# Shaping a minibinder around a tyrosine on a bacterial protein

A tyrosine sat on a helix of the target, a bacterial nucleotidyltransferase domain-containing protein, offering a broad aromatic ring to any side chain within reach. A helix and loop of the starting design, a 67-residue minibinder, lay against it, while a binder strand ran across neighboring parts of the site. Nothing here was measured: both the structures and the outcomes were computer predictions.

Target sequence: MTDNEKKNILSKIVERIKNKIDVKEIIVFGSYLKNTAEQDADIDIVVILNETGIANNYKEKFKRKRKVTLLLNDIRKNIPLDILVYSSEEWEKLQQINSSFIKEINMNGLRIA

Starting binder: MLITLIIFIDGNREPVLVIPEFLESFIKSMAEMPELGKIISIKKVGNVYYLKREDGKYIKIEVIYEN

Folding the sequences together gives this model.
Amino acid sequence: MTDNEKKNILSKIVERIKNKIDVKEIIVFGSYLKNTAEQDADIDIVVILNETGIANNYKEKFKRKRKVTLLLNDIRKNIPLDILVYSSEEWEKLQQINSSFIKEINMNGLRIA
Amino acid sequence: MLITLIIFIDGNREPVLVIPEFLESFIKSMAEMPELGKIISIKKVGNVYYLKREDGKYIKIEVIYEN
């Protein structure tokens, strides 16, 4: 997949999400950003919503995630897409904890919205 | 105070924040979600929960106690 094709897919994802959902930030990370991404390389994205609140159970977490994943179903059929969704409050707390996972996103991720 | 769970499902990793008092109910709510498949057992080893699916695959949940 060429760099232009990768950018077009990411632009399509951003447009779909922003047209329907009030997002603070969208970050792509992982192997998709590399020039030598393999045939089945996943798109890993983080979507930070302009909403507060920490999900109290997995059902609430899943519901928040589903709002985003439903917009991307046709893309998900063609390309492996791993989507993480957080409220602004959850993301701020994860930044404060600054786990190795969050450090990786901060160092190697690319904000696309 | 919040704790972090690192949830591993099908090769994917997801950090989740949980209030400690809700940890067990959070794990139980995961085990009851049809979208995750039928969970036939729950095993805790140290700070890690293993949810065994009917197909033999596992969901792994690492509990991280920080701050």

That tyrosine was the target's Tyr58. Each variant made substitutions in the binder and was compared with the baseline, the best design up to that point.

## 1. Val16 to Trp, Met33 to Gln

Val16, on the binder's second strand, grazed the target's Lys61. Met33, in a loop, rested on the target's Tyr58, Lys59 and Phe62. Together, the substitutions were expected to make binding much weaker, and the baseline stood.

No reliable docked arrangement emerged. Tryptophan may have been too bulky for the strand, or glutamine too polar for the aromatic patch.

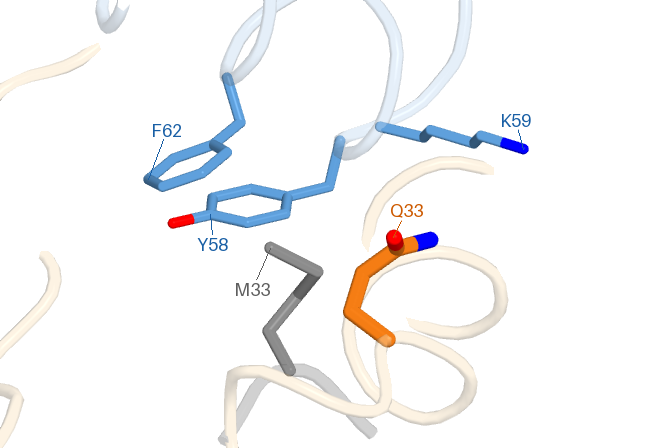
Met33 to Gln beside the target's Tyr58, Lys59 and Phe62, with the old side chain gray, the new one orange and target residues blue. Here and below, any dashes link polar atoms that lie close in one sampled model; some don't hold up in repeat predictions, and the text doesn't count them.

## 2. Phe26 to Trp

Phe26, on the binder's first helix, lay against the target's Asn57 and Tyr58. This variant was predicted to be about as able to bind as the baseline, and was not kept.

Tryptophan preserved those contacts, reached the target's Asn56 and hydrogen-bonded to its backbone. The binder's Pro15 and Val16 also gained packing, but its Leu2 lost the target's Ile54. The gains and losses may have cancelled.

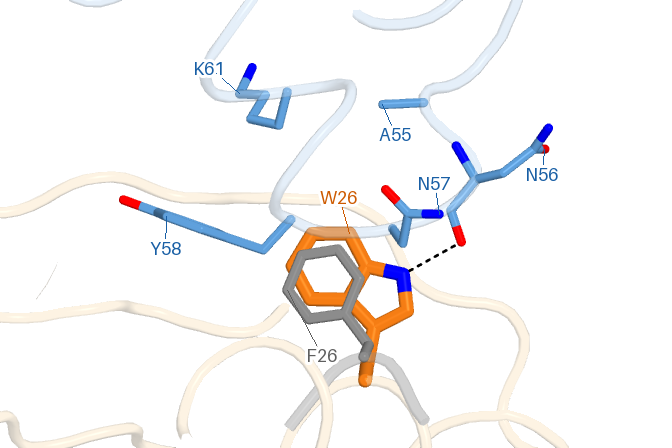
Phe26 to Trp beside target residues Ala55 through Tyr58 and Lys61.

## 3. Glu14 to Ser, Leu17 to Arg

Both positions lay on the binder's second strand. Glu14 formed salt bridges with the target's Lys61 and Lys65 and touched Leu84, while Leu17 nestled against the target's Glu90, Lys93 and Leu94. The pair left a far weaker predicted binder and was dropped.

The complex could not be modelled with confidence. Serine gave up glutamate's charge and reach, and arginine brought a positive charge toward the target's Lys93 and Leu94. Either could have been responsible.

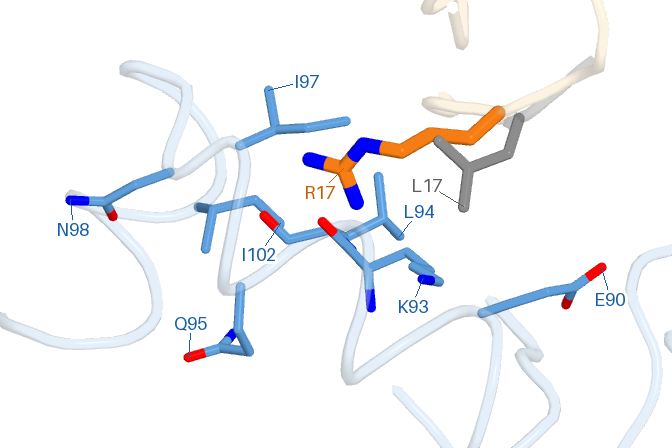
Leu17 to Arg, overlaid on the earlier design's pose, near the target's Glu90, Lys93, Leu94 and Ile97.

## 4. Phe26 to Asn, Met33 to Arg

The binder's Phe26 and Met33 both touched the target's Tyr58, from the helix and loop respectively. Introducing these substitutions sharply decreased predicted affinity, so the baseline held.

The binder found no convincing placement. A small amide and a charged group had replaced hydrophobic side chains, probably removing too much of the nonpolar cover around the tyrosine.

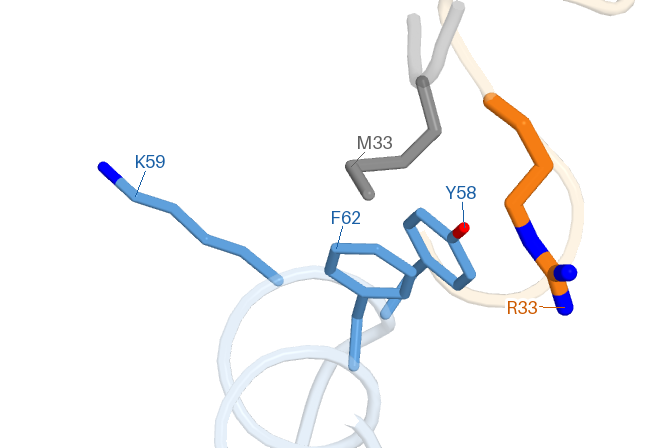
Met33 to Arg beside the target's Tyr58, Lys59 and Phe62.

## 5. Asn12 to Lys

Asn12, on the binder's second strand, leaned on the target's Asp82. With lysine there, the binder was predicted to bind more tightly, and this became the baseline.

Lys12 kept that contact and formed salt bridges with the target's Asp42, Asp44 and Asp82. A long, flexible side chain with a positive tip suits a cluster of carboxylates, and since nothing else was substituted, charge pairing was the likely explanation.

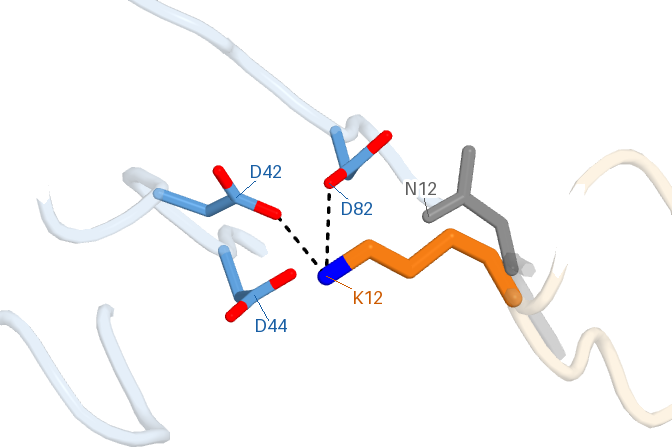
Asn12 to Lys beside the target's Asp42, Asp44 and Asp82.

## 6. Glu35 to Met, Leu36 to Ser

In the binder's loop, Glu35 touched the target's Phe62 and Leu36 touched Tyr58. Adding this pair was expected to weaken binding, and it was set aside.

Met35 reached both aromatic rings, but Ser36 made no lasting contact. The binder's Glu14 also traded its salt bridge with the target's Lys61 for a hydrogen bond to Tyr58. Losing leucine's hydrophobic surface may have outweighed what methionine added, though neither was tested alone.

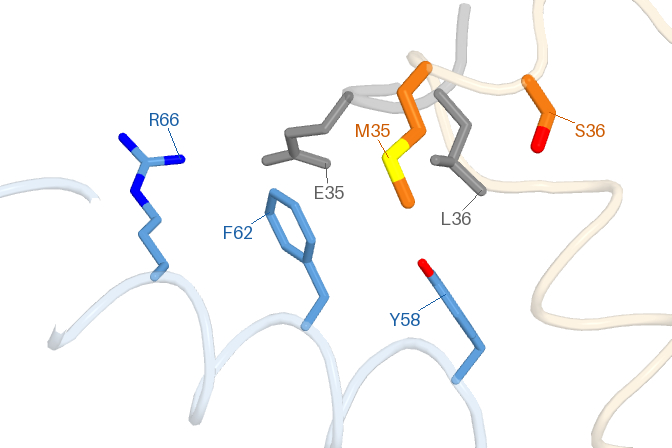
Glu35 to Met and Leu36 to Ser near the target's Tyr58, Phe62 and Arg66.

## 7. Phe26 to Trp

This substitution returned, now with Lys12 in the binder, replacing the helix phenylalanine that touched the target's Asn57 and Tyr58. The variant was predicted to bind about as well as the baseline, which stayed in place.

Trp26 spread across the target's Ala55 through Tyr58, reached Lys61 and again hydrogen-bonded to the Asn56 backbone. The contacts did not explain why this wider footprint brought no benefit.

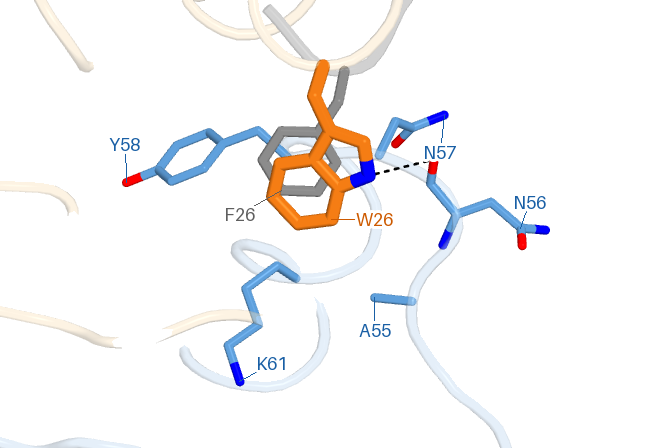
Phe26 to Trp in the Lys12 binder, beside target residues Ala55 through Tyr58 and Lys61.

## 8. Leu17 to Ile, Ser25 to Asp

The binder's Leu17 sat against the target's Glu90, Lys93 and Leu94, while Ser25, on the first helix, had no consistent partner. These substitutions left a stronger predicted binder, and both were carried forward.

Ile17 kept Lys93 and Leu94 but exchanged Glu90 for the target's Ile54, a more hydrophobic neighbor. Asp25 only brushed the target's Asn57, and the binder's Ser29 gained packing against Asn57 and Tyr58. A better fit on the strand or a better seated helix could have accounted for the gain.

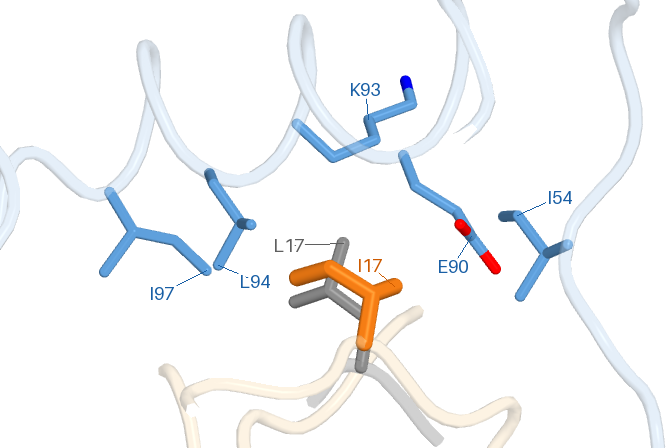
Leu17 to Ile among the target's Ile54, Glu90, Lys93, Leu94 and Ile97.

## 9. Phe26 to Trp, Met33 to His, Glu66 to Asn

Phe26 still touched the target's Asn57 and Tyr58, and Met33 its Tyr58, Lys59 and Phe62. Glu66, near the binder's C-terminus, met the target's Ile97. Introducing all three increased predicted affinity, giving a new baseline.

Trp26 hydrogen-bonded to the backbone of the target's Ala55 and Asn56 and extended to Lys61. His33 let go of Lys59 but kept Tyr58 and Phe62, plausible partners for its flat ring. Asn66 stayed on Ile97 without glutamate's charge. Tryptophan alone had made little difference on earlier baselines, so the gain could be assigned only to the combination.

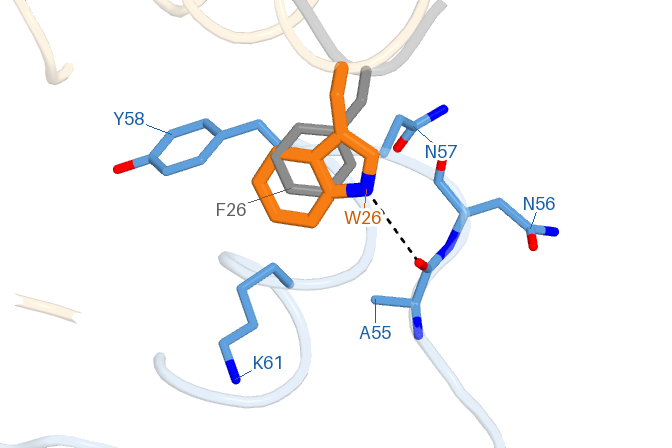
Phe26 to Trp in the triple variant, beside target residues Ala55 through Tyr58 and Lys61.

## 10. Ser29 to Glu

Ser29, a helical turn from the binder's Trp26, touched the target's Asn57 and Tyr58 and hydrogen-bonded to the Tyr58 backbone. With glutamate in its place, the binder was predicted to bind more loosely, so serine stayed.

Glu29 kept those contacts and added a hydrogen bond to the target's Lys59 backbone. However, Trp26 lost its backbone hydrogen bonds, and the binder's Leu36 came away from Tyr58. The longer side chain seemed to gain its bond by displacing its neighbors.

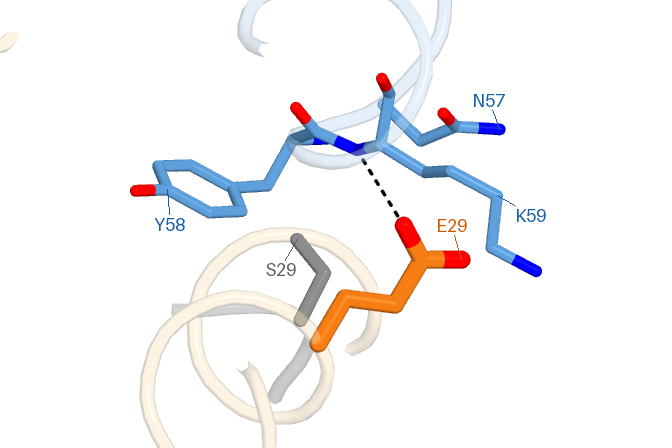
Ser29 to Glu beside the target's Asn57, Tyr58 and Lys59.

## 11. Pro15 to Arg, Met30 to Asn

Pro15, on the binder's second strand, made a backbone hydrogen bond to the target's Tyr86 and rested on Leu94 and Phe101. Met30, on the helix, touched the target's Tyr58. Adding both substitutions was expected to weaken binding greatly, and neither was kept.

No dependable structure of the complex resulted. Each put a polar or charged group against a largely nonpolar surface, and removing proline may also have loosened the strand.

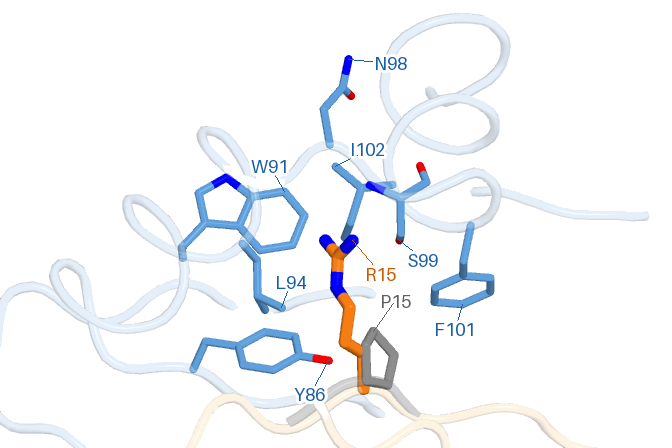
Pro15 to Arg, overlaid on the earlier design's pose, near the target's Tyr86, Trp91, Leu94 and Phe101.

## 12. Ser29 to Ala

This substitution removed only the hydroxyl from the binder's Ser29, which sat against the target's Asn57 and bonded to the Tyr58 backbone. The variant was predicted to be far less able to bind, and the baseline remained.

Ala29 scarcely reached Tyr58, and Trp26 lost its hydrogen bonds to the target's Ala55 and Asn56. New contact between the binder's Val16 and the target's Lys61 did not compensate. The hydroxyl probably held the helix where tryptophan could also make its bonds.

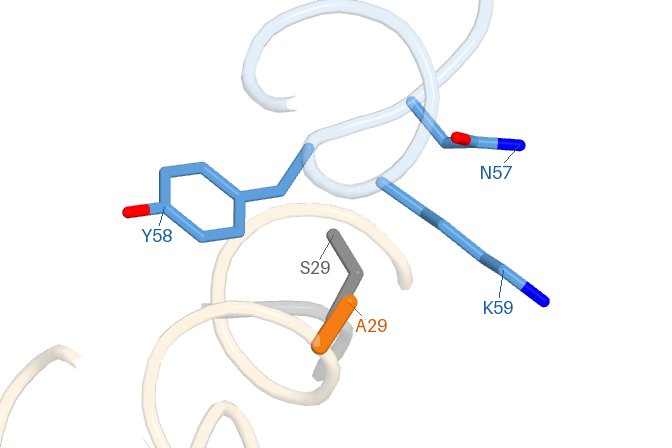
Ser29 to Ala beside the target's Asn57, Tyr58 and Lys59.

## 13. Asp25 to Asn, Ser29 to Ala

In the current baseline, the binder's Asp25 hydrogen-bonded to the target's Asn57, a turn from Ser29 and its bond to the Tyr58 backbone. The pair left a much weaker predicted binder and was discarded.

Asn25 had no stable partner, Ala29 only skimmed Tyr58, and Trp26 lost its bond to the target's Ala55. Alanine alone had already caused a large drop, so this said little about position 25.

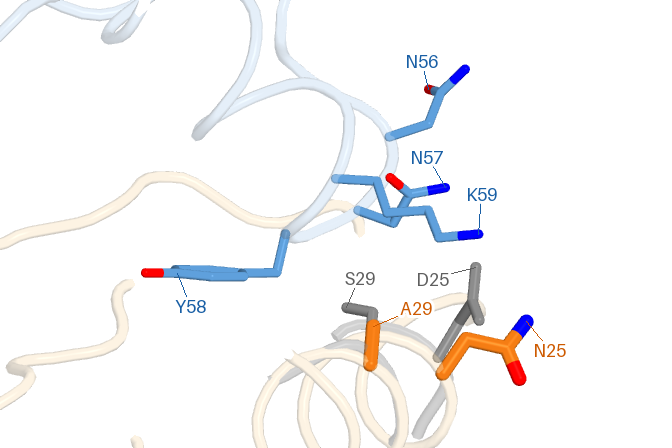
Asp25 to Asn and Ser29 to Ala beside target residues Asn56 through Lys59.

## 14. Val45 to Ile

Val45, on the binder's third strand, made no regular contact with the target. Introducing isoleucine left predicted affinity essentially unchanged, and valine was retained.

Ile45 also stayed clear of the interface, so its extra carbon presumably had nothing to contribute.

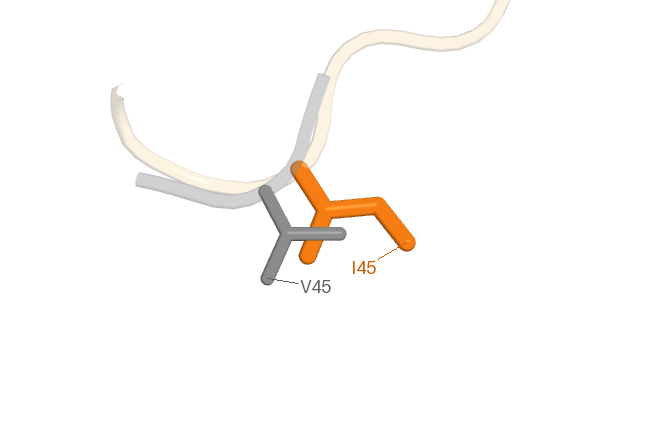
Val45 to Ile, with no target residue close enough to draw.

## 15. Ser29 to Leu

Here a bulky hydrophobic side chain replaced the binder's serine at the target's Asn57 and Tyr58. With leucine in place, modelled binding was looser, and the baseline was kept.

Leu29 touched only Asn57. Trp26 lost its backbone hydrogen bonds and its packing on the target's Asn56, although the binder's Val16 gained contact with Lys61. Alanine, glutamate and leucine had all disturbed Trp26, suggesting that position 29 needed both small size and hydrogen bonding. The contacts did not clearly explain why alanine fared worst.

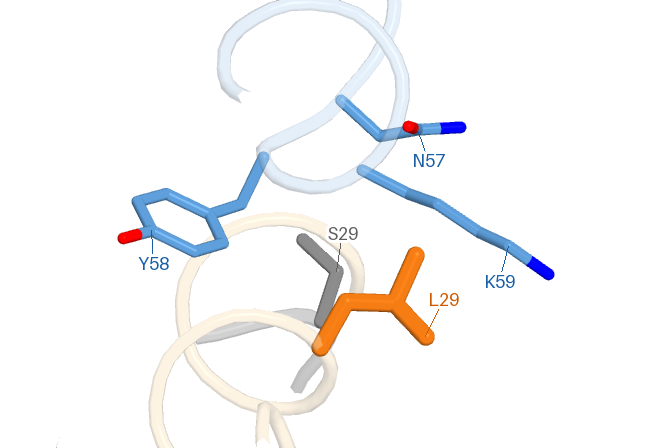
Ser29 to Leu beside the target's Asn57, Tyr58 and Lys59.

## 16. Ile7 to Leu, Glu35 to Val

Ile7, on the binder's first strand, had touched the target's Tyr58 in the starting design but no longer did so consistently. Glu35, in the loop, rested on the target's Phe62. Adding these substitutions was expected to tighten binding, and both entered the baseline.

Leu7 reached Tyr58, Val35 touched both Tyr58 and Phe62, and the binder's Val16 settled against the target's Lys61. Fuller hydrophobic cover of the rings was the likely benefit, though the individual contributions were unknown. Methionine at 35 had also reached both rings, but in a variant that lacked Leu36.

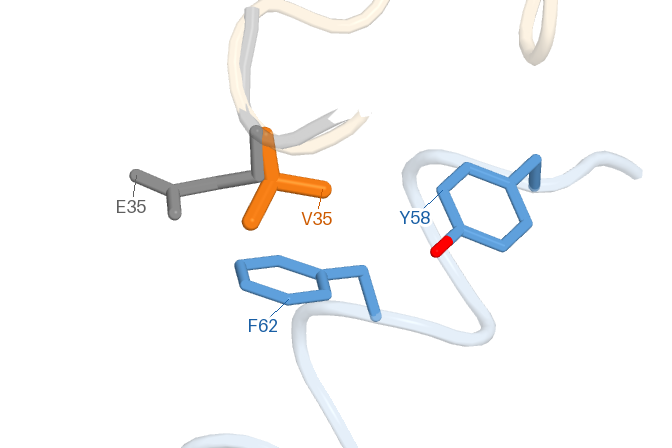
Glu35 to Val beside the target's Tyr58 and Phe62.

## 17. Leu7 to Phe, Glu14 to Leu, Ile17 to Tyr

On the binder's strands, Leu7 touched the target's Tyr58, Glu14 now met only Leu84, and Ile17 fitted against Ile54, Lys93 and Leu94. This variant was predicted to be much less able to bind and was not adopted.

The modelling gave no trustworthy arrangement. Rings at 7 and 17 may have crowded spaces suited to aliphatic side chains, and leucine removed a negative charge near the target's lysines. No single cause could be identified.

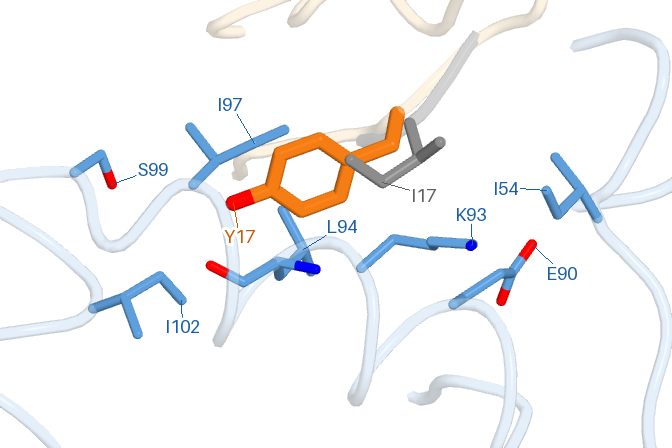
Ile17 to Tyr, overlaid on the earlier design's pose, near the target's Ile54, Glu90, Lys93 and Leu94.

## 18. Ile19 to Lys

Ile19, in a binder loop, made only glancing contact with the target's Asn56. Lysine left an about equally good predicted binder, so the baseline stood.

Lys19 brushed Asn56 just as lightly. The position was probably exposed enough to accept a charge without benefiting from it.

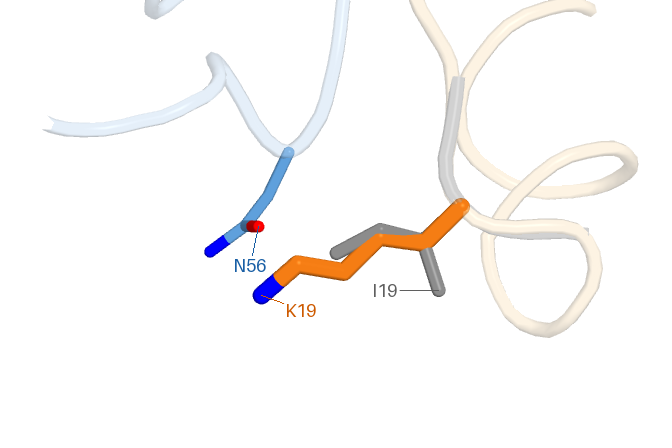
Ile19 to Lys near the target's Asn56.

## What this target wants from a binder

The best design was variant 16, which carried Leu7, Lys12, Ile17, Asp25, Trp26, His33, Val35 and Asn66. It was predicted to bind far better than the starting design, with a confidently modelled interface.

Final binder: MLITLILFIDGKREPVIVIPEFLEDWIKSMAEHPVLGKIISIKKVGNVYYLKREDGKYIKIEVIYNN

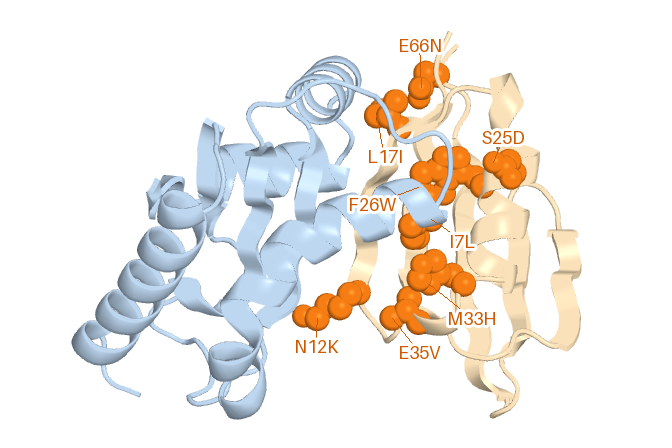
The final complex, with the target pale blue, the binder pale orange and side chains that differ from the start shown as orange spheres.

The predictions favored surrounding the target's Tyr58 and Phe62 with hydrophobic or ring-shaped side chains, supplied by the binder's Leu7, Trp26, Met30, His33, Val35 and Leu36. Phenylalanine did about as well as tryptophan at 26 in direct comparisons.

They also favored two specific polar interactions, each supported by single substitutions: lysine at binder position 12, facing the target's Asp42, Asp44 and Asp82, and serine at 29, bonded to the Tyr58 backbone. Along the strand, the best design kept the binder's Arg13 paired with the target's Glu104, Pro15 against Tyr86 and Phe101, and a branched aliphatic residue at 17 against Ile54, Lys93 and Leu94.

The predictions argued most directly against replacing Ser29, even with a residue that added a hydrogen bond. They also disfavored flexible polar or charged replacements for the hydrophobic residues around Tyr58, and bulky residues at binder positions 15 to 17, although that evidence came from combined substitutions. Changes at peripheral positions 19 and 45 offered no predicted gain.